Client: Which surface of the target, a response regulator from Rhodobacterales, does this antibody Fv cover? Here are the sequences.

Target: MKDRAVLCLDDEVLVAIDMADMLSENGFSDVSTAFTLRSAAELLERKEIGLAILDVNLGHGETSFEIARRVEEAGGTVVFASGYGAAQLPEEFRGNTILSKPIHERALTAALDRLE

Starting Fv: VH: QVQLLESGGKLVKPGGSLRLSCAASGFTFSIYEDIWIRQAPGKGLEWISYISRKGTTIIYADSLMGRFTISRDNAKNSLYLQMNSLRTEDTAVYYCARRPFDPSEEYNDFEIERHWGQGTLVTVSS VL: DIVMTQSPLSLPVTPGEPASISCRSSQSLLSAVGINLLEWYLQKPGQSPQLLIYLVSNRASGVPDRFSGSGSGTDFTLKISRVEAEDAGVYYCMQIRRLRHTFGGGTKVEIK

A model of the two together, with the target as the first chain:
């Protein structure tokens, strides 16, 4: 898992970079950030993502669910981040891991260990 | 045109509470992250809190010991700092500042213009 | 927290001469995405702080080209090629690599 490509998607730039740094410090060697659906979609066109950490609410009424579907259809794993804790996911994603923002390293590593 | 104005600073006794406000005008408040900074008399700048543009990520300096709460009301273009259990070492000029952000530019135009208020003085003294 | 250490603490300078300010961090400011997350601020006497340099080396709007920033990792420098009287004040570096931002202790530039 740690040598597969990771996508961190959050429309809040420093939050996305903070997540990418935590993943890199935990041994992930290929970590990318995206801040919009458009840039995330463009990344998926050129890179196979094995793990995606996706903020649910991307602003302006947009959500990350389209990106989540594409990652999972390609065989990748999706973890959601939510600022409101028990964010309501569509039924198709109810089994996915959700992390409460702000995401601390301990919570991230525990979630990633359970996915192994 | 772009303006941040802090208000609410005054003299309070130790153990008291005070709410600071920062009113924003001349820009769309909800597209910027915001911070509170303070400066004790004769001292350097101290960052004290961060709030993301949606209000969903909030971080405080450890020195606050859980006594302060940052919040924002995007409909009113306002940022708030609720200060409780005030101590004499909280005496400072308090500044609000917005962190520029442009999500359409990734890192290339990671926005550089910060707007600082003029500050509001909080004095904690017996 | 990432500790930011500035030197010198005080810098008297003659107008027209260069000045150099150092900022060192206790941890690398180079993010996983390849950018160093460091800013420089100037607080002129009696004023609010103003952004001078972002992302190590980019001048903020309205900042004269006599100001330049450089560095990577843990070592960063702000240079003023020819100091002018209006450059007096206290200069601060700030890291934004972590959401818990931290300032350096400041460097007071005084015109002699």
């Amino acid at each position: 898992m740690k040598d597969r490509a990771v996508l961190c998607l959050d429309d809040e730039v420093l939050v996305a970079i903070d997540m990418a740094d935590m993943l890199s410090e935990n041994g992930f060697s290929d970590v990318s950030t995206a801040f919009t659906l458009r840039s995330a979609a463009e990344l998926l066109e050129r890179k196979e993502i094995g793990l995606a950490i996706l903020d649910v609410n991307l602003g302006h009424g947009e959500t990350s669910f389209e990106i989540a579907r594409r990652v999972e259809e390609a065989g990748g794993t999706v973890v959601f981040a939510s600022g409101y804790g028990a964010a309501q996911l569509p039924e198709e994603f109810r089994g996915n891991t959700i992390l409460s923002k702000p995401i601390h390293e301990r919570a991230l590593t525990a979630a990633l260990d359970r996915l192994e | 045109q772009v303006q941040l104005l802090e208000s609410g600073g005054k003299l309070v006794k130790p153990g008291g509470s005070l709410r600071l406000s920062c009113a924003a005008s001349g820009f769309t408040f909800s597209i910027y992250e915001d911070i509170w900074i303070r400066q004790a008399p004769g001292k350097g700048l101290e960052w004290i809190s961060y709030i993301s543009r949606k209000g969903t990520t909030i971080i405080y300096a450890d020195s606050l010991m859980g006594r302060f709460t940052i919040s924002r009301d995007n409909a009113k273009n306002s940022l708030y700092l609720q200060m409780n259990s005030l101590r004499t070492e909280d005496t400072a000029v308090y500044y609000c500042a917005r962190r520029p952000f442009d999500p359409s530019e990734e890192y290339n135009d990671f926005e550089i213009e910060r707007h600082w208020g003029q500050g509001t003085l909080v004095t904690v003294s017996s | 927290d990432i500790v930011m250490t500035q030197s010198p603490l005080s810098l008297p300078v003659t107008p027209g001469e260069p000045a150099s300010i150092s900022c060192r961090s206790s941890q690398s400011l180079l993010s996983a995405v390849g950018i160093n997350l460091l800013e420089w601020y100037l607080q002129k006497p009696g004023q609010s702080p103003q952004l001078l340099i972002y992302l190590v080396s980019n001048r903020a709007s309205g900042v004269p080209d006599r100001f330049s920033g450089s560095g990577s990792g843990t070592d960063f420098t702000l240079k003023i090629s020819r100091v002018e009287a209006e450059d007096a004040g206290v200069y601060y570096c700030m890291q934004i690599r972590r959401l818990r931002h931290t300032f350096g202790g400041g460097t007071k530039v005084e015109i002699k």

Consultant: It covers a helix bearing both hydrophobic and acidic side chains, along with neighbouring loops and strands. All structures and outcomes here are computed, not measured. H: and L: mark the binder's heavy and light chains, unprefixed residues belong to the target, and numbering is sequential along each chain.

Client: Would the Fv bind better or worse after H:p.Thr56Val/L:p.Arg98Leu?

Consultant: Far worse, by prediction, so the starting design stays. H:Thr56 in CDR-H2 rests against Gly83 and Tyr84, while L:Arg98 in CDR-L3 forms salt bridges with Asp21 and Glu25. The substitutions remove a hydroxyl and a positive charge, but the variant has no reliable pose to show which loss matters.

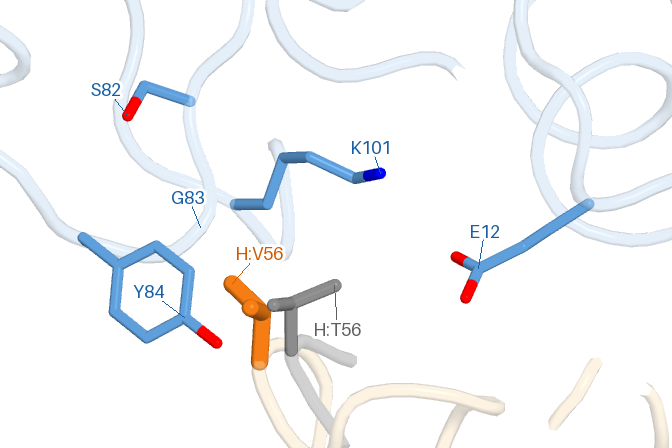
H:p.Thr56Val laid onto the earlier pose near Gly83 and Tyr84, with the old side chain gray, the new one orange and target residues blue. The close-ups each come from a single predicted structure, whose polar contacts are dashed; the discussion ignores those that don't recur across predictions.

Client: Can H:p.Thr57Ala/L:p.Ala32Thr be regarded as beneficial?

Consultant: No, it is predicted to be detrimental. In CDR-L1, L:Thr32 keeps alanine's contacts with Ala20 and Asp21 and adds a hydrogen bond to Asp21. In CDR-H2, however, the smaller H:Ala57 hardly reaches Val15, which threonine presses against. That lost packing may be the cost, though this step cannot separate the two.

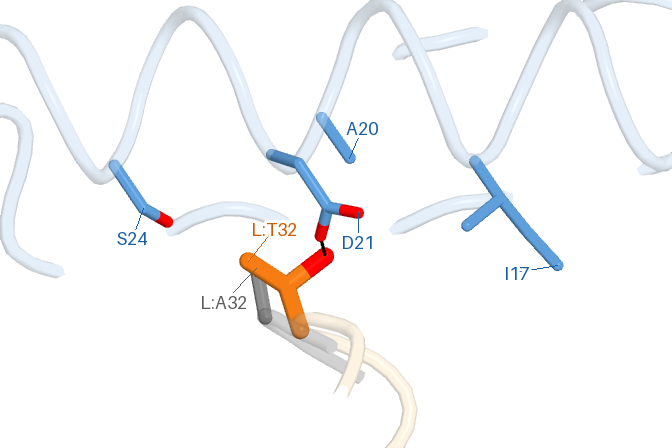
L:p.Ala32Thr beside Ala20 and Asp21.

Client: True or false: L:p.Ser31Asn/L:p.Leu99Trp strengthens binding.

Consultant: False; predicted binding gets much weaker. L:Ser31 in CDR-L1 only grazes Ile17 and Asp21, whereas L:Leu99 in CDR-L3 lies against Leu14 and Asp18 on the helix. Tryptophan could be too bulky there, but with two substitutions and no dependable pose, that is conjecture.

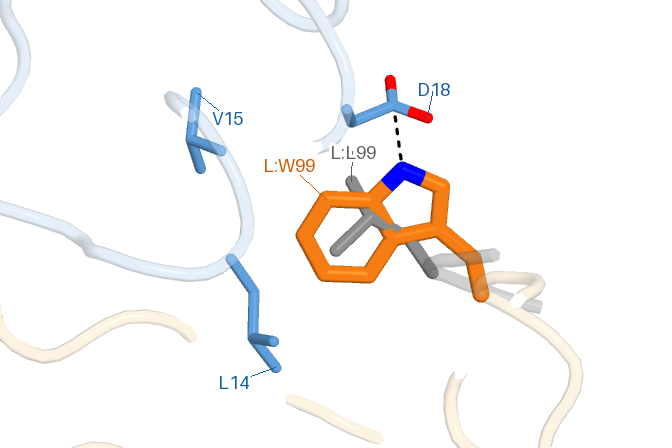
L:p.Leu99Trp with Leu14, Val15 and Asp18.

Client: Does binding rise after L:p.Arg97Lys?

Consultant: No, it stays flat in the prediction, and the starting design is kept. This CDR-L3 arginine pairs with both Asp21 and Glu25. Lysine still lies against Asp21 but forms a salt bridge only with Glu25. Either positive side chain seems to suit this acidic stretch.

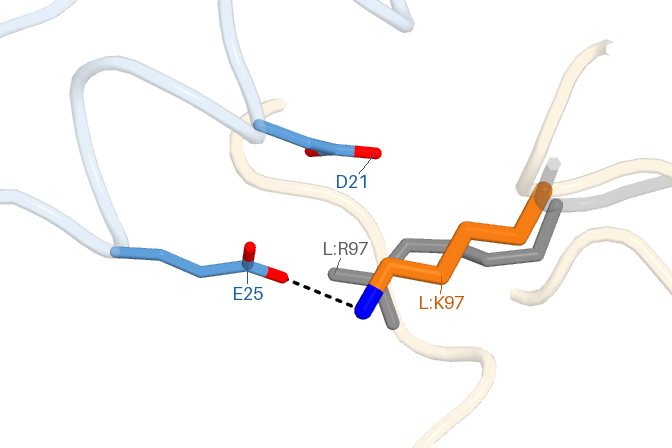
L:p.Arg97Lys facing Asp21 and Glu25.

Client: Could H:p.Tyr107Asn cost the binder some of its grip?

Consultant: No, the modelled grip stays about as before, and the substitution is not kept. H:Tyr107 in CDR-H3 touches Ile17 and Phe35 and hydrogen-bonds to Thr33, while asparagine makes no lasting contact. The tyrosine apparently contributes less than its contacts suggest.

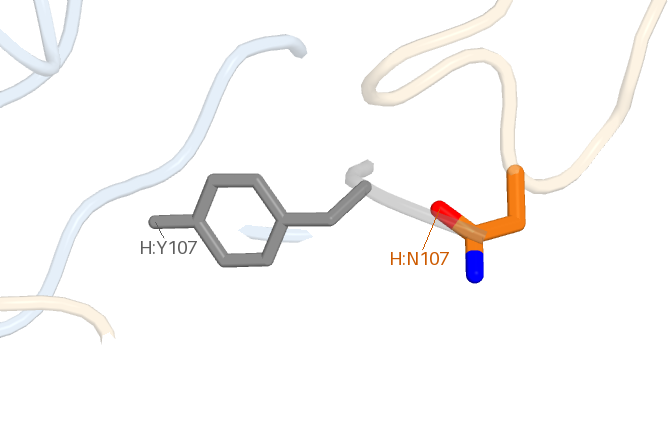
H:p.Tyr107Asn with the old binder laid onto the new pose and no target residue close enough to draw.

Client: Does H:p.Ser52Tyr/H:p.Glu106Thr strengthen binding?

Consultant: No, binding is predicted to weaken. H:Ser52 in CDR-H2 hydrogen-bonds to Glu12. Tyrosine lies against Glu12 and Val15 but loses that bond, although H:Thr57 picks up bonds to Glu12 and Lys101. Position H:106 makes no stable contact either way. A small hydroxyl side chain may fit beside Glu12 better than a ring.

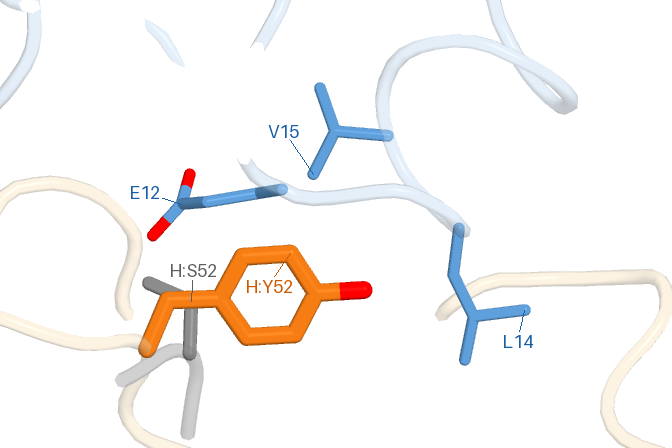
H:p.Ser52Tyr near Glu12 and Val15.

Client: Would binding be better or worse with H:p.Tyr107Pro/L:p.Arg97Lys?

Consultant: Better, by prediction, making this the best design so far. H:Pro107 keeps only tyrosine's contact with Phe35, but H:Phe101 now reaches Leu14 and H:Phe110 reaches Phe35. L:Lys97 again pairs with Glu25. Since lysine alone makes little difference, proline is the likelier contributor, perhaps stiffening CDR-H3 so its aromatic rings settle onto the hydrophobic patch.

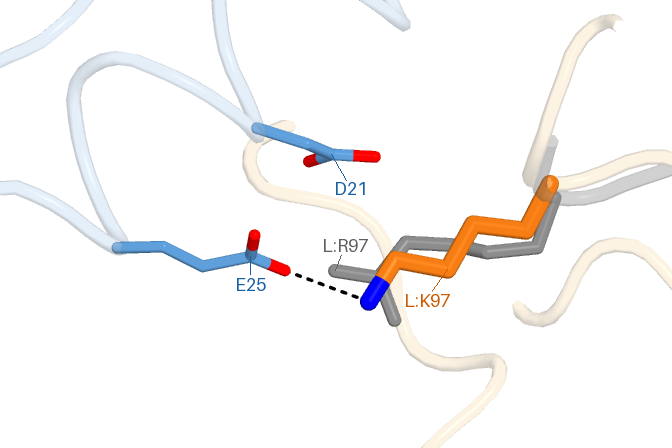
L:p.Arg97Lys next to Asp21 and Glu25.

Client: Is H:p.Ser52Asn/H:p.Gly55Arg/H:p.Phe110Tyr beneficial for engaging the target?

Consultant: No, it is computed to be highly detrimental. H:Asn52 preserves the hydrogen bond to Glu12, and H:Arg55 finds no steady partner where glycine brushes Glu12. H:Tyr110 keeps Val13 but loses Phe35, and H:Phe101 comes off Val13 and Leu14. New salt bridges to Asp10 and Arg38 appear elsewhere, yet seem not to offset the lost hydrophobic packing. No single substitution can be blamed.

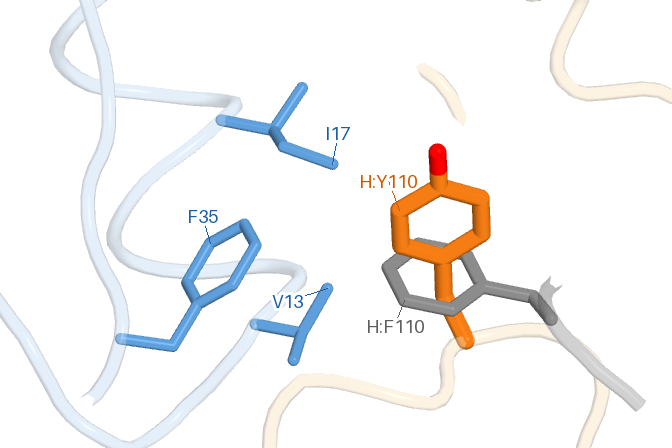
H:p.Phe110Tyr near Val13, Ile17 and Phe35, with the old binder laid onto the new pose.

Client: True or false: L:p.Ser31Leu/L:p.Val33Gln improves binding.

Consultant: False; the predicted fall is large. L:Leu31 gains packing against Ile17, but L:Gln33 only skims Thr33, where valine sits against both Ile17 and Thr33. L:Ala32 also leaves Ala20, and H:Phe110 leaves Phe35. A longer, polar side chain plausibly fits poorly in valine's place, although the leucine may share responsibility.

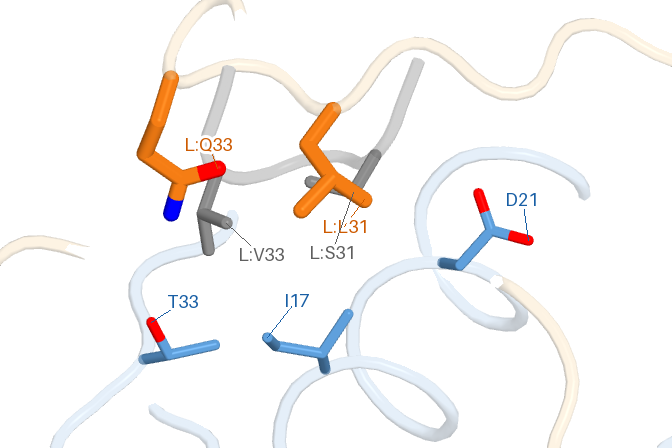
L:p.Ser31Leu/L:p.Val33Gln around Ile17, Asp21 and Thr33.

Client: Determine whether binding rises after L:p.Ala32Val.

Consultant: Yes, predicted binding rises, and valine joins the best design so far. It keeps alanine's contact with Ala20 and backbone hydrogen bond to Asp21, and extends to Ser24. Next door, L:Ser31 gains a hydrogen bond to Asp21. The extra methyl groups probably seat CDR-L1 more snugly on the helix.

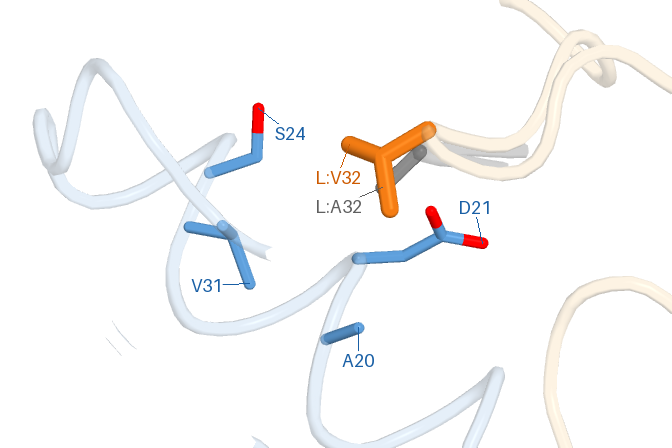
L:p.Ala32Val alongside Ala20, Asp21 and Ser24.

Client: Could H:p.Pro107Gly/L:p.Leu99Glu loosen the grip?

Consultant: Yes, the modelled grip loosens greatly. H:Gly107 loses proline's contact with Phe35, as does nearby H:Pro103. L:Glu99 touches Val15 but gives up Leu14 and puts a negative charge beside Asp18. A more flexible loop and charge repulsion are both plausible causes.

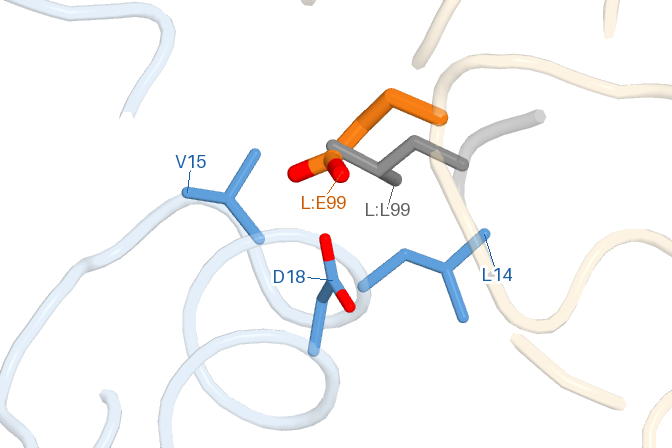
L:p.Leu99Glu with Leu14, Val15 and Asp18.

Client: Does H:p.Arg53Gln/H:p.Glu111Lys/L:p.Val56Ala strengthen binding?

Consultant: Yes, it is predicted to, and all three pass into the best design so far. In CDR-H2, H:Gln53 keeps the packing and backbone hydrogen bond with Glu12 but gives up arginine's salt bridge and hydrogen bond with Asp11. Positions H:111 and L:56 have no steady target contact before or after. The contacts don't explain the gain, and no one substitution can take credit.

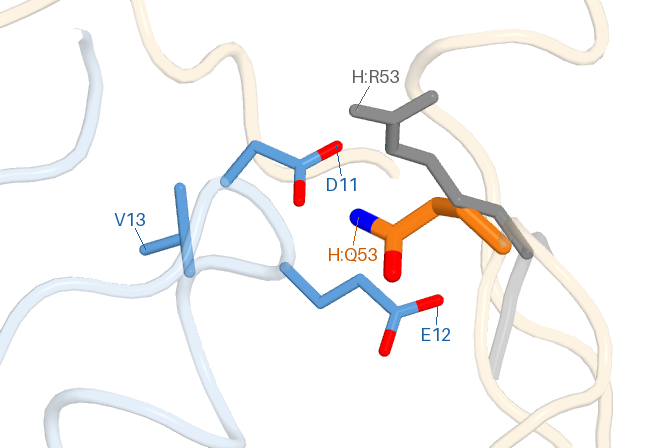
H:p.Arg53Gln beside Asp11 and Glu12.

Client: Would the Fv bind better or worse after L:p.Leu99His?

Consultant: Far worse, according to the prediction. Leucine now spans Leu14, Val15 and Asp18, while histidine holds only Val15, and H:Thr57 loses its own contact with Val15. This lone substitution suggests that a flat, polar ring is a poor replacement for an aliphatic side chain here.

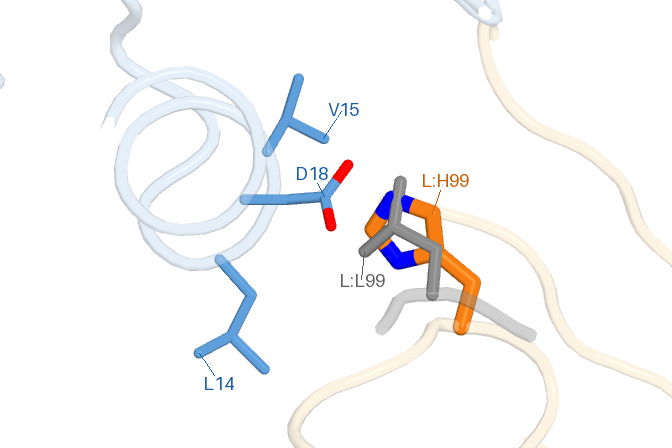
L:p.Leu99His near Leu14, Val15 and Asp18.

Client: Can H:p.Gln53Tyr/L:p.Leu99His be considered beneficial?

Consultant: No, it is predicted to be detrimental. H:Tyr53 keeps glutamine's contacts with Glu12, and this time L:His99 retains Leu14, Val15 and Asp18. However, H:Thr56 loses a hydrogen bond to Glu12 and H:Thr57 leaves Pro102. Histidine remains a suspect even with its contacts intact, so touching the same residues may not mean fitting them equally well.

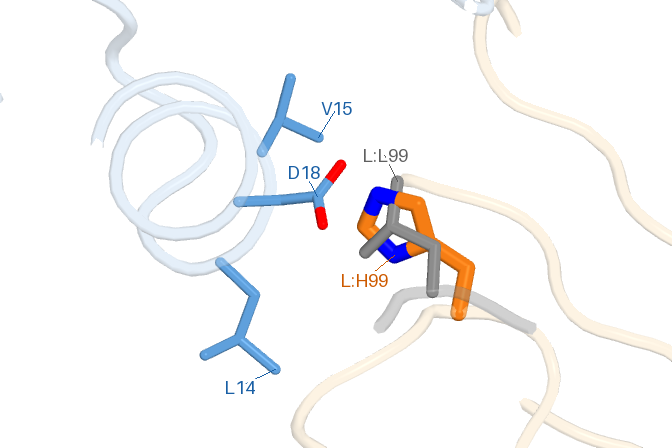
L:p.Leu99His with Leu14, Val15 and Asp18.

Client: True or false: H:p.Thr57Ser/H:p.Pro103Ile/L:p.Ser31His strengthens binding.

Consultant: False; computed binding is much weaker. H:Ser57, a methyl group smaller, only brushes Val15 and Pro102. H:Ile103 loses proline's contact with Phe35. L:His31 lies against Ile17 and Thr33 instead of hydrogen-bonding to Asp21, and L:Val32 loses both Ala20 and its backbone bond to Asp21. Three loops are disturbed, and any of them could account for the drop.

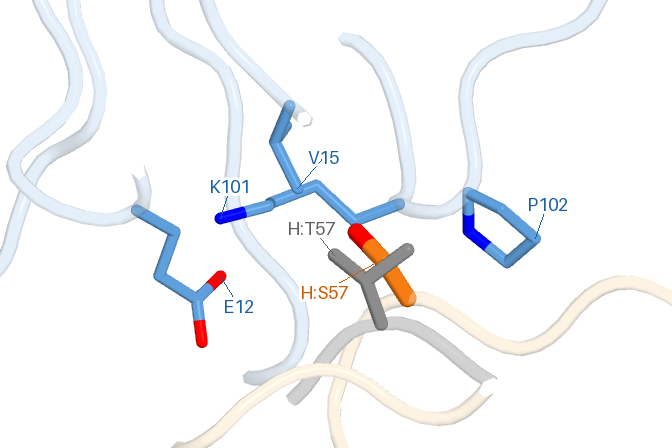
H:p.Thr57Ser near Val15 and Pro102.

Client: Does binding rise with H:p.Ile59Leu/L:p.Val32Ile/L:p.Leu37Ile?

Consultant: No, it is predicted to fall. H:Leu59 still meets Pro102, and position L:37 remains at the fringe of the interface. L:Ile32 keeps Ala20 and reaches Val31, but loses Ser24 and Asp21, including the backbone hydrogen bond. Isoleucine may be slightly too long, though it does not come alone.

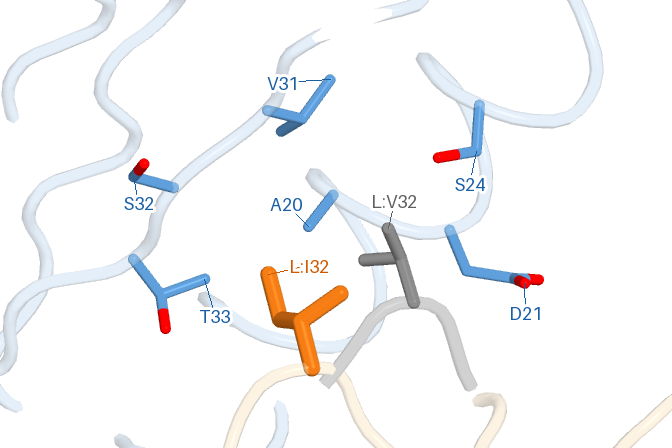
L:p.Val32Ile among Ala20, Asp21, Ser24 and Val31.

Client: Which design comes out best overall?

Consultant: The one carrying H:p.Arg53Gln/H:p.Tyr107Pro/H:p.Glu111Lys and L:p.Ala32Val/L:p.Val56Ala/L:p.Arg97Lys. It is predicted to bind far better than the start, with a confidently modelled interface.

Final Fv: VH: QVQLLESGGKLVKPGGSLRLSCAASGFTFSIYEDIWIRQAPGKGLEWISYISQKGTTIIYADSLMGRFTISRDNAKNSLYLQMNSLRTEDTAVYYCARRPFDPSEEPNDFKIERHWGQGTLVTVSS VL: DIVMTQSPLSLPVTPGEPASISCRSSQSLLSVVGINLLEWYLQKPGQSPQLLIYLASNRASGVPDRFSGSGSGTDFTLKISRVEAEDAGVYYCMQIKRLRHTFGGGTKVEIK

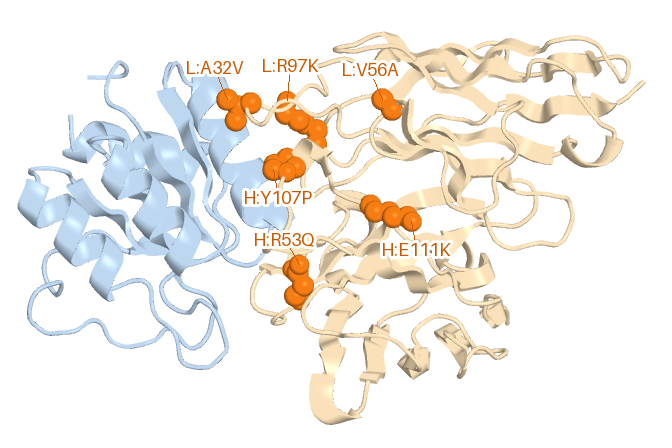
The final complex, with the target pale blue, the binder pale orange and side chains that differ from the start as orange spheres.

Client: What does this target want from a binder?

Consultant: The predictions favor hydrophobic cover for Val13, Leu14, Val15 and Phe35, supplied by H:Phe101, H:Phe110, prolines at H:103 and H:107, and L:Leu99. Along the helix, they favor compact valines at L:32 and L:33, with L:Ser31 bonding to Asp21 and positive side chains at L:97 and L:98 facing Glu25.

In CDR-H2, the favored design has small hydroxyl side chains at H:52 and H:56 bonding to Glu12, and H:Lys54 pairing with Asp11 and Asp55, although that lysine is never varied. H:Thr57 covers Val15 and joins H:Ile59 against Pro102. Position H:53 needs no charge.

The clearest thing to avoid is histidine at L:99. Evidence from combined substitutions also argues against glutamate or tryptophan there, shrinking H:57, enlarging L:31 or H:52, and trading hydrophobic packing for extra salt bridges.